# Mutating a nanobody against kynureninase

The target is kynureninase from Synergistetes bacterium ADurb.Bin520, possibly a single domain of it: MREKSLALTAYLMALVDETLSPAPYHYRVASPRDPRRRGGHVAVEHPTEAWRICQALKARHIVPDFRPERIIRIAPVALYNSFEDVWRVVQALREIIDQKEYEAFPRERGAVS

The starting binder is a 126-residue nanobody: EVQLVESGGGLVQPGGSLRLSCAASGRGFSTSPVAWFRQAPGQEREFVAGILAKGRFTLYADSVRGRFTNSRDNSKNTLYLQMNSLRAEDTAVYYCAALAKNYRSSSGRRLSSIYWGQGTLVTVSS

Predicted starting complex, target first:
């Protein structure tokens, strides 16, 4: 389980670097690259739309953990249990930008919980 | 639109070797991650090997590590799978897949960017 989780997170990080870092996407991996220093989560940063992107992911039934100001944490094993699931996550992140799906959501988090 | 066509499947004895090819047509192969998946009769499709667009990262399923080698030639728009030390449990239809950019169409086409080939059958039997 731990070894598969490390392989899945490494694959996701590599796909983000290659596919999602160039314009117009501008995502970047924020998690440590060393497998001994990272958990089962992949933290992906977006410079301006992270909160709206998280809401758009949720609408696609991908539930990330948002960390202000810019961090989209993608985990746990339940969200990506297969290498095809990793592709589905990467594809969703790309399409949210290409289709401007994030624009359907407020720029700011609600101030009251 | 990316179209993928697998070839190189066939009947081989246990311990034998085959080399699969996946020829891509259309634009975008050289910028797309690609992978091999396989499906035996009555089984779910499973990941075999993946490789990024520039070939910098190669990942293998544990069941094939050390026996299969995944590679790509972007100048020929082709993905390869060298399969050595084949076993009966490697019998399956092998598919190549590409994570290619997709634009939403007016026809309601799914938003998935995953393109699949038709498959090539590999049978490992005495």
């Amino acid at each position: 389980m731990r070894e598969k989780s490390l392989a899945l997170t490494a694959y996701l990080m590599a796909l983000v670097d290659e596919t999602l870092s160039p314009a117009p996407y501008h995502y970047r991996v924020a998690s440590p690259r060393d497998p001994r220093r990272r958990g089962g989560h992949v933290a992906v940063e977006h410079p301006t739309e992270a909160w709206r992107i998280c809401q758009a992911l949720k609408a696609r039934h991908i539930v990330p953990d948002f960390r202000p100001e810019r961090i989209i944490r993608i985990a746990p094993v339940a969200l990506y249990n297969s290498f095809e699931d990793v592709w589905r996550v990467v594809q969703a992140l790309r399409e949210i930008i290409d289709q401007k799906e994030y624009e359907a959501f407020p720029r700011e988090r609600g101030a009251v919980s | 639109e990316v179209q993928l066509v697998e070839s190189g499947g066939g009947l081989v004895q246990p311990g034998g070797s085959l080399r699969l090819s996946c020829a891509a047509s259309g634009r975008g192969f050289s910028t797309s991650p690609v992978a091999w998946f396989r499906q035996a009769p009555g089984q779910e499709r499973e990941f075999v090997a993946g490789i990024l667009a520039k070939g910098r990262f190669t990942l293998y399923a544990d069941s094939v590590r050390g026996r299969f080698t995944n590679s790509r030639d972007n100048s020929k728009n082709t993905l390869y799978l060298q399969m050595n030390s084949l076993r009966a449990e490697d019998t399956a239809v092998y598919y190549c897949a590409a994570l290619a950019k997709n634009y939403r169409s007016s026809s309601g086409r799914r938003l998935s960017s995953i393109y699949w080939g038709q498959g090539t059958l590999v049978t490992v039997s005495s």

The site is largely helical. The target presents hydrophobic side chains, including Tyr11, Leu15, Phe83 and Trp87, along with the charged Glu18, Glu84 and Arg94. Residues are numbered sequentially along each chain, without an antibody numbering scheme.

All structures and binding effects here are predicted by computation, and none has been measured. Each candidate is made from the best design so far, called the parent, and compared with it.

## Candidate 1: A97E

A97E, in CDR3, is predicted to bind worse than the starting design. The binder's Ala97 rests against the target's Trp87. Glutamate keeps that contact, hydrogen-bonds to Trp87 and forms a salt bridge with the target's Arg88. However, the binder's Arg45 loses its salt bridge to Glu84, and its Ile114 leaves Trp87. The new polar contacts apparently fail to repay this disturbance.

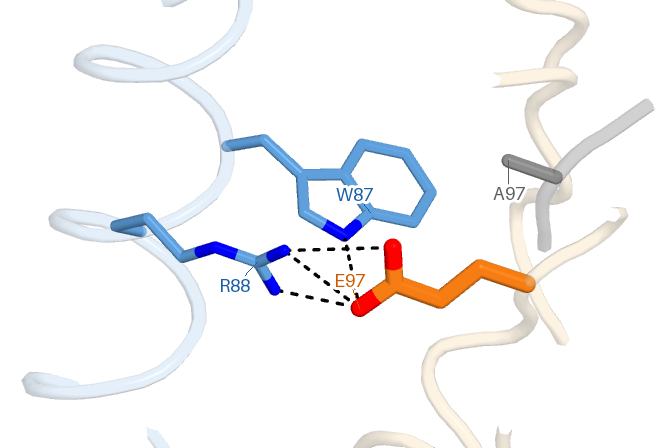
A97E beside the target's Trp87 and Arg88, with the old side chain gray, the new one orange and target residues blue. These views use one predicted model apiece and draw its polar contacts as dashes; the description keeps to bonds found in a majority of the models.

## Candidate 2: V34A

Predicted binding improves with V34A, in CDR1. Valine only grazes the target's Trp87, and alanine only grazes Trp87 and Tyr11. Elsewhere, the binder's Leu59 gains contact with the target's Ala7, while its Asp62 comes near the like-charged Glu3. The benefit is probably indirect, perhaps a small adjustment in how the nanobody sits. This candidate becomes the parent.

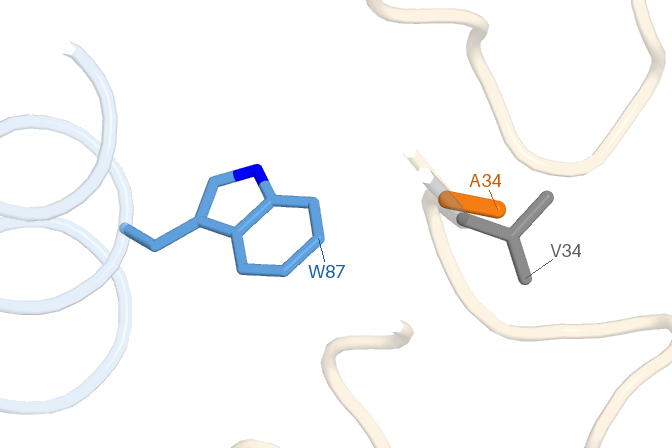
V34A with the target's Trp87.

## Candidate 3: R110Y

R110Y leaves predicted binding about the same. This CDR3 arginine merely brushes the target's Asp98 and Gln99, and tyrosine brushes only Gln99. The charge seems to contribute little, and the parent is kept.

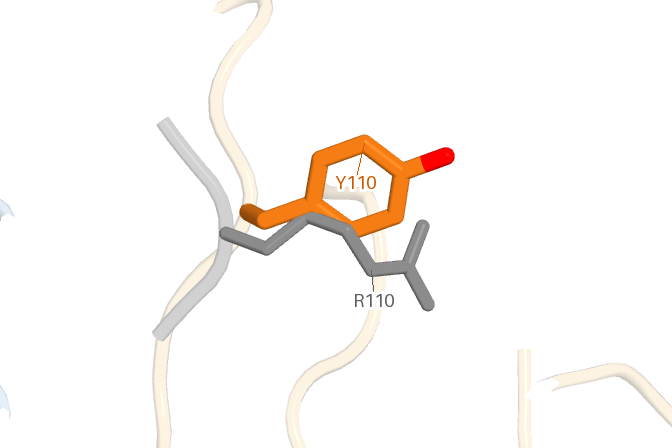
R110Y, with no target residue near enough to draw.

## Candidate 4: K54S

With K54S, in CDR2, the nanobody is expected to bind much as before. Serine preserves lysine's backbone hydrogen bond to the target's Glu18 and adds one from its side chain, while the binder's Arg56 gains a salt bridge to Glu18. These additions bring no clear advantage, so Lys54 stays.

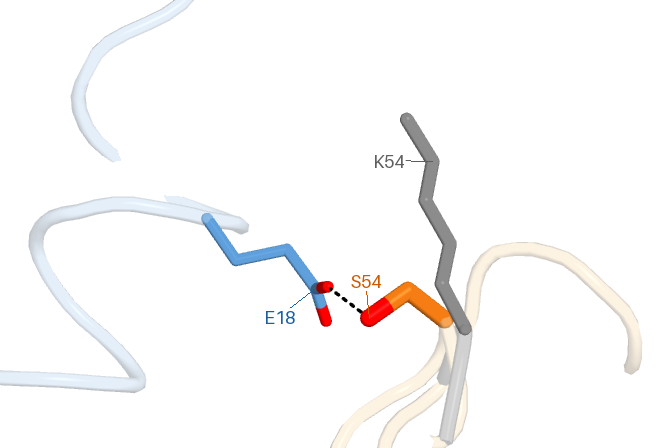
K54S with the target's Glu18.

## Candidate 5: P33L

The P33L candidate is predicted to bind far worse. The binder's Pro33, in CDR1, lies against the target's Leu15 and Trp87. With leucine the complex cannot be modelled reliably, so its contacts are unknown. Proline's compact ring may both fit the space and hold the loop in shape.

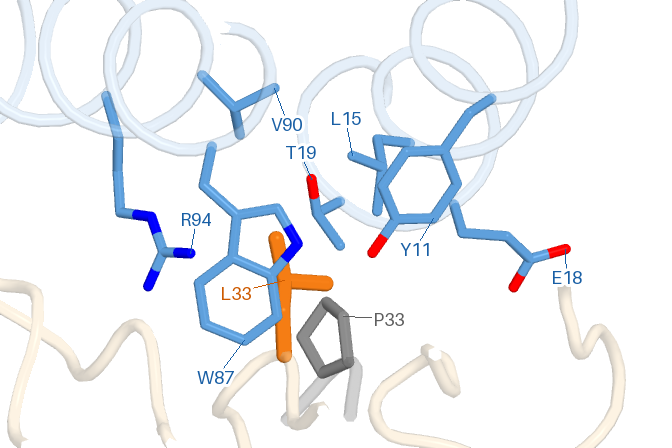
P33L with the target's Tyr11, Leu15, Glu18, Thr19, Trp87, Val90 and Arg94.

## Candidate 6: A53N

A53N weakens predicted binding. Both residues hydrogen-bond to the target's Glu18 through the CDR2 backbone, and asparagine also presses against it. Meanwhile, the binder's Phe57 loses contact with the target's Ala10, suggesting that the larger side chain nudges the loop.

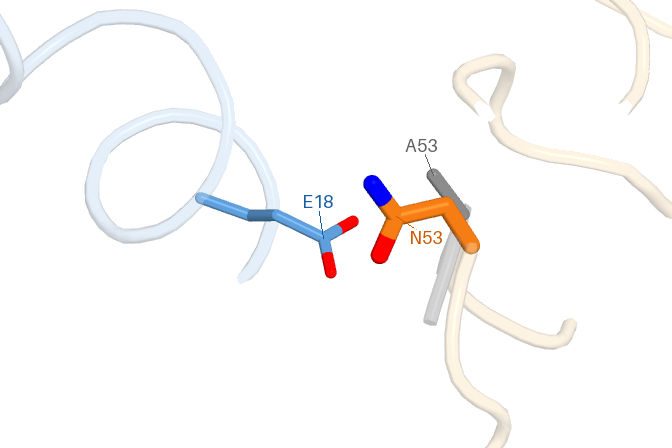
A53N with the target's Glu18.

## Candidate 7: L52Y

Binding is predicted to be far worse with L52Y. In CDR2, Leu52 touches the target's Ala14, Leu15 and Glu18. Tyrosine trades Leu15 for Tyr11, and the binder's Phe57 comes away from Ala10, Tyr11 and Ala14. The bulky new ring probably displaces an aromatic neighbour that already covers this helix well.

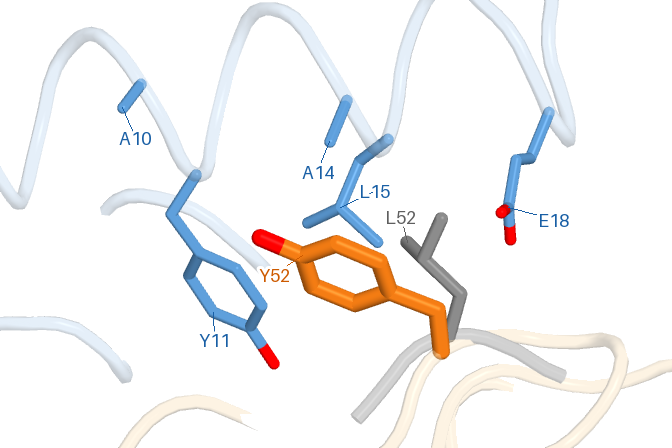
L52Y with the target's Ala10, Tyr11, Ala14, Leu15 and Glu18.

## Candidate 8: L99G

L99G causes a large drop in predicted binding. Leu99, in CDR3, spans the target's Trp87, Val90 and Gln91, whereas the glycine variant yields no trustworthy model of the complex. Glycine removes a hydrophobic side chain and loosens the backbone, and either could be responsible.

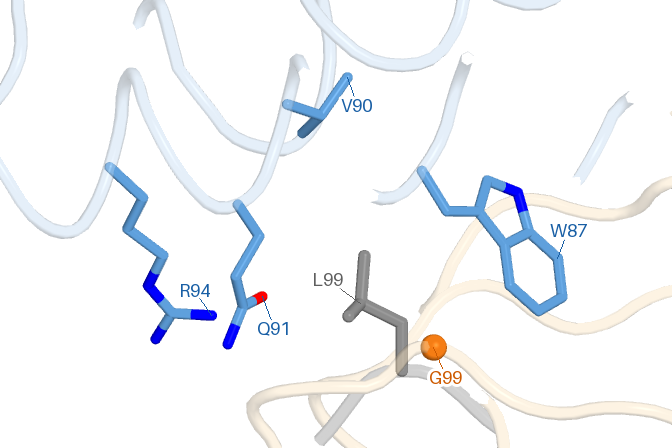
L99G with the target's Trp87, Val90, Gln91 and Arg94.

## Candidate 9: K54Y

K54Y is predicted to bind worse. Tyrosine leans on the target's Glu18 but loses the backbone hydrogen bond that both lysine and serine make. The binder's Phe57 also loses contact with the target's Ala10. Backbone placement seems to matter more here than positive charge.

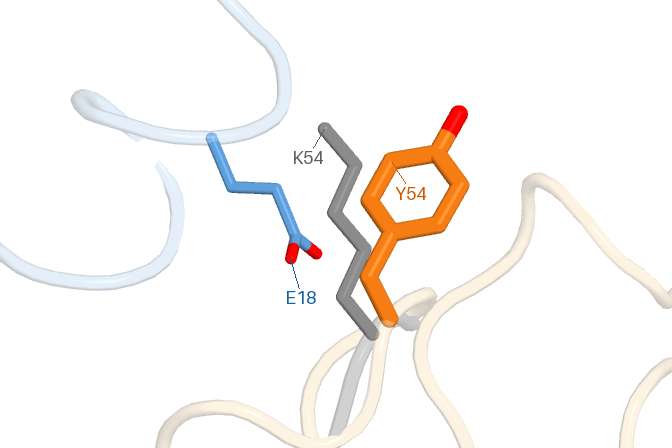
K54Y with the target's Glu18.

## Candidate 10: S105E

S105E makes no appreciable difference to predicted binding. Neither serine nor glutamate at this CDR3 position touches the target consistently, which probably explains why the added charge is tolerated. It is not carried forward.

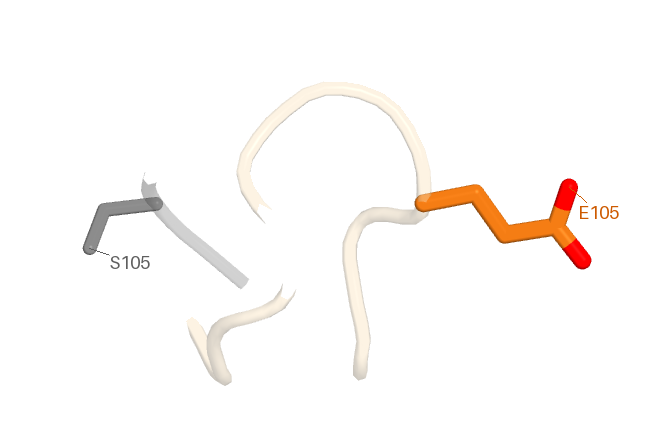
S105E, with the old binder laid onto the new pose and no target residue near enough to draw.

## Candidate 11: A98P

For A98P, in CDR3, the prediction is much worse binding. Alanine and proline both only skim the target's Trp87, but contacts shift elsewhere. The binder's Phe47 gains Tyr11 and its Ile114 gains Glu84, while its Leu52 loses Leu15 and its Phe57 loses Ala10 and Tyr11. Proline restricts the backbone and lacks an amide hydrogen, so it may distort the base of CDR3 and tilt the binder.

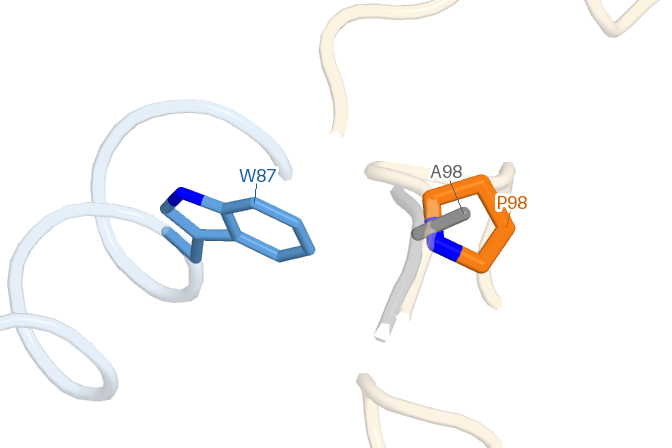
A98P with the target's Trp87.

## Candidate 12: S112H

The nanobody is predicted to bind worse with S112H. In the parent, this CDR3 serine sits against the target's Gln91, makes backbone hydrogen bonds to Gln91 and Glu95, and hydrogen-bonds to Arg94. Histidine keeps no stable contact, and the binder's Phe57 loses Ala10 too. The ring is probably too large for this polar niche.

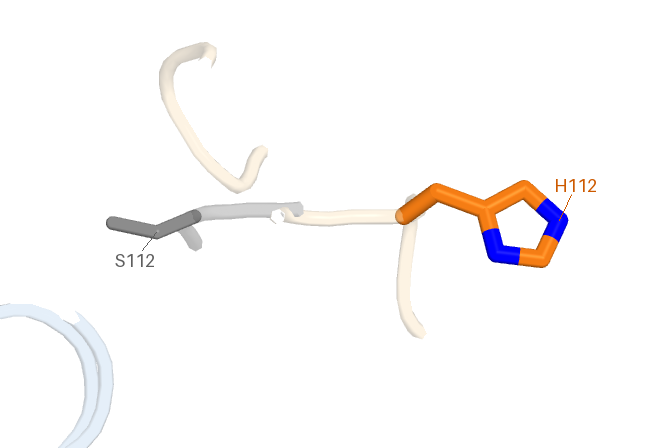
S112H, with the old binder laid onto the new pose and no target residue near enough to draw.

## Candidate 13: L52T

L52T is predicted to bind better. Threonine retains leucine's contacts with the target's Ala14, Leu15 and Glu18, reaches Tyr11 and hydrogen-bonds to Glu18. The binder's Lys54 and Arg56 settle against Glu18, its Leu99 gains a backbone hydrogen bond to Arg94, and its Asp62 moves away from Glu3.

Threonine offers a methyl group for hydrophobic neighbours and a hydroxyl for a carboxylate. Tyrosine also has a hydroxyl, so compact size is probably part of the advantage. This candidate, which retains V34A, becomes the parent.

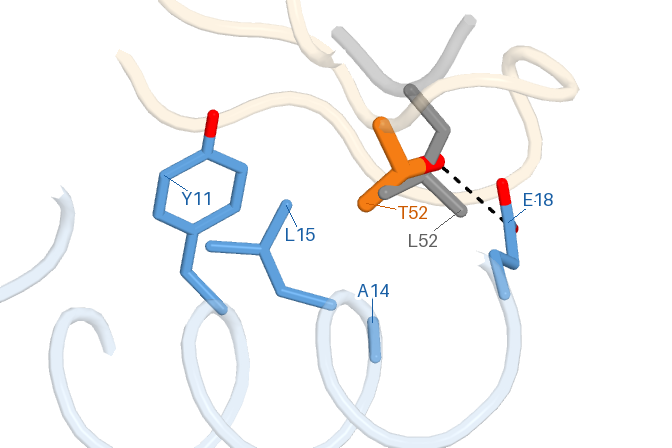
L52T with the target's Tyr11, Ala14, Leu15 and Glu18.

## Candidate 14: A35I

Predicted binding falls sharply with A35I, in CDR1. Alanine fits against the target's Phe83 and Trp87, and isoleucine reaches Tyr11 as well. The binder gains an Ala34 backbone hydrogen bond to Tyr11 and an Arg45 salt bridge to Glu84. However, its Phe37 loses Phe83, its Thr52 loses Tyr11, its Leu99 loses the bond to Arg94, and its Asp62 again approaches Glu3. The branched side chain likely acts as a wedge.

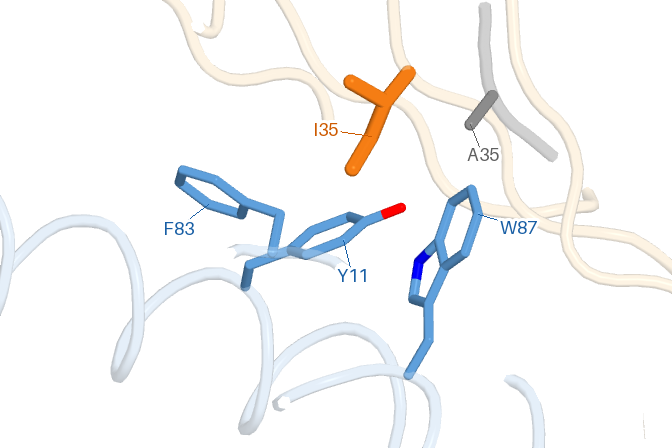
A35I with the target's Tyr11, Phe83 and Trp87.

## Candidate 15: L59D

The L59D candidate is expected to bind worse. Leu59, in CDR2, covers the target's Ala7, Tyr11 and Phe83, while aspartate makes only glancing contact with Ala7 and Phe83. The binder's Ala35 and Phe37 also lose Phe83, and its Thr52 loses Leu15. A short, charged side chain appears ill suited to this hydrophobic patch.

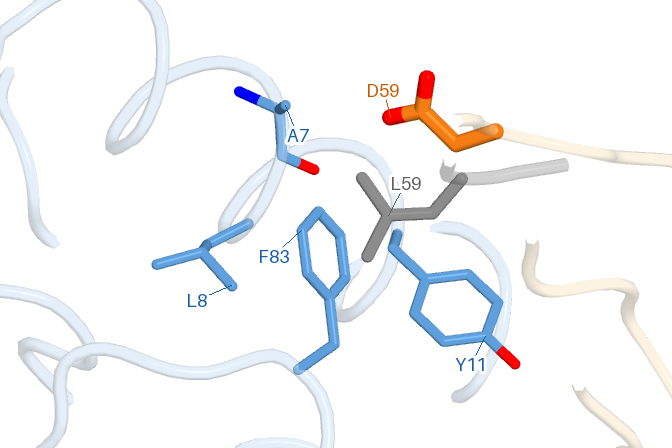
L59D with the target's Ala7, Leu8, Tyr11 and Phe83.

## Candidate 16: L59I

L59I is predicted to bind about as well as the parent. Isoleucine preserves the contacts with the target's Ala7, Tyr11 and Phe83 and adds Leu8. Given the aspartate result, hydrophobic character seems more important than exact branching. Leucine is retained.

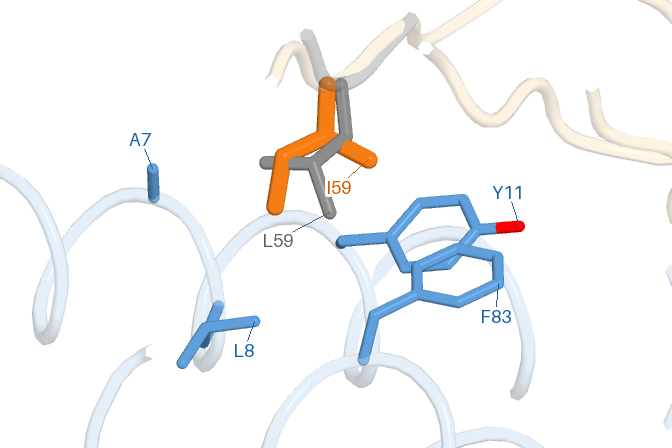
L59I with the target's Ala7, Leu8, Tyr11 and Phe83.

## Candidate 17: R109P

Predicted binding is essentially unchanged by R109P. Arginine and proline both touch the target's Gln99 only lightly. This peripheral part of CDR3 apparently accommodates proline, unlike position 98. The parent stands.

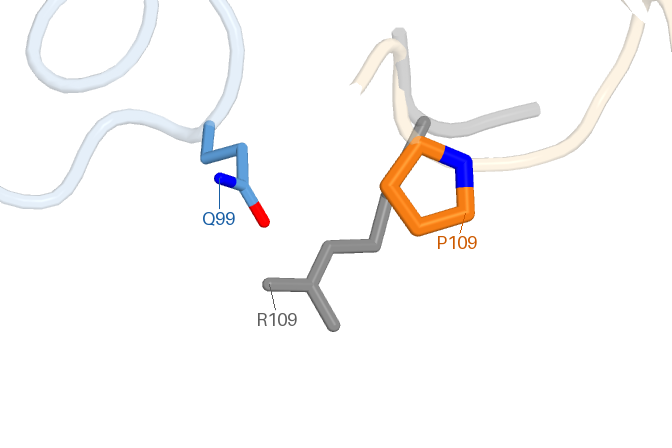
R109P with the target's Gln99.

## The resulting design

The best design carries V34A and L52T: EVQLVESGGGLVQPGGSLRLSCAASGRGFSTSPAAWFRQAPGQEREFVAGITAKGRFTLYADSVRGRFTNSRDNSKNTLYLQMNSLRAEDTAVYYCAALAKNYRSSSGRRLSSIYWGQGTLVTVSS

It is predicted to bind far better than the starting nanobody, and its interface is modelled with confidence.

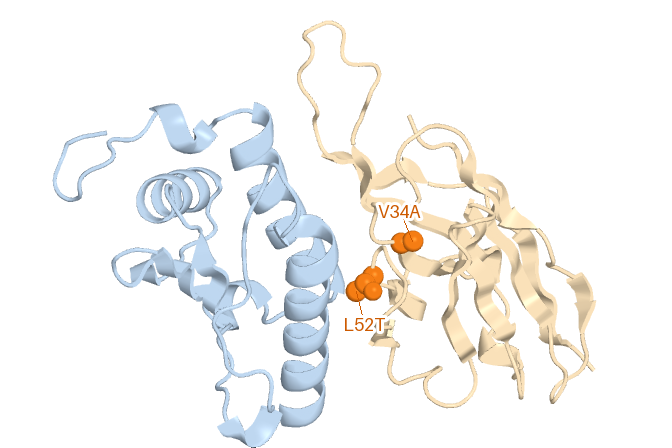
The final complex, with the target pale blue, the binder pale orange and side chains that differ from the start as orange spheres.

## What the target wants from a binder

The predictions favor close, uncrowded coverage of the target's Tyr11, Leu15, Phe83 and Trp87. On the binder, this means compact Pro33, Ala35 and Ala97, leucine at 99, and leucine or isoleucine at 59. The binder's Phe37, Phe47, Phe57 and Ile114 complete the hydrophobic surface, although they are not mutated here. Just off the interface, alanine is preferred to valine at 34.

Around this core, the models favor small residues that position hydrogen bonds. The binder's Thr52 and the backbone of Ala53 and Lys54 engage the target's Glu18, with serine also acceptable at 54. The binder's Ser112 engages Gln91, Arg94 and Glu95. Its peripheral positions 105, 109 and 110 tolerate the mutations tried.

The predictions disfavor extra bulk at binder positions 33, 35, 52, 53 and 112, tyrosine at 54, acidic residues at 59 and 97, proline at 98 and glycine at 99. Above all, they argue against gaining a local contact at the cost of the surrounding fit.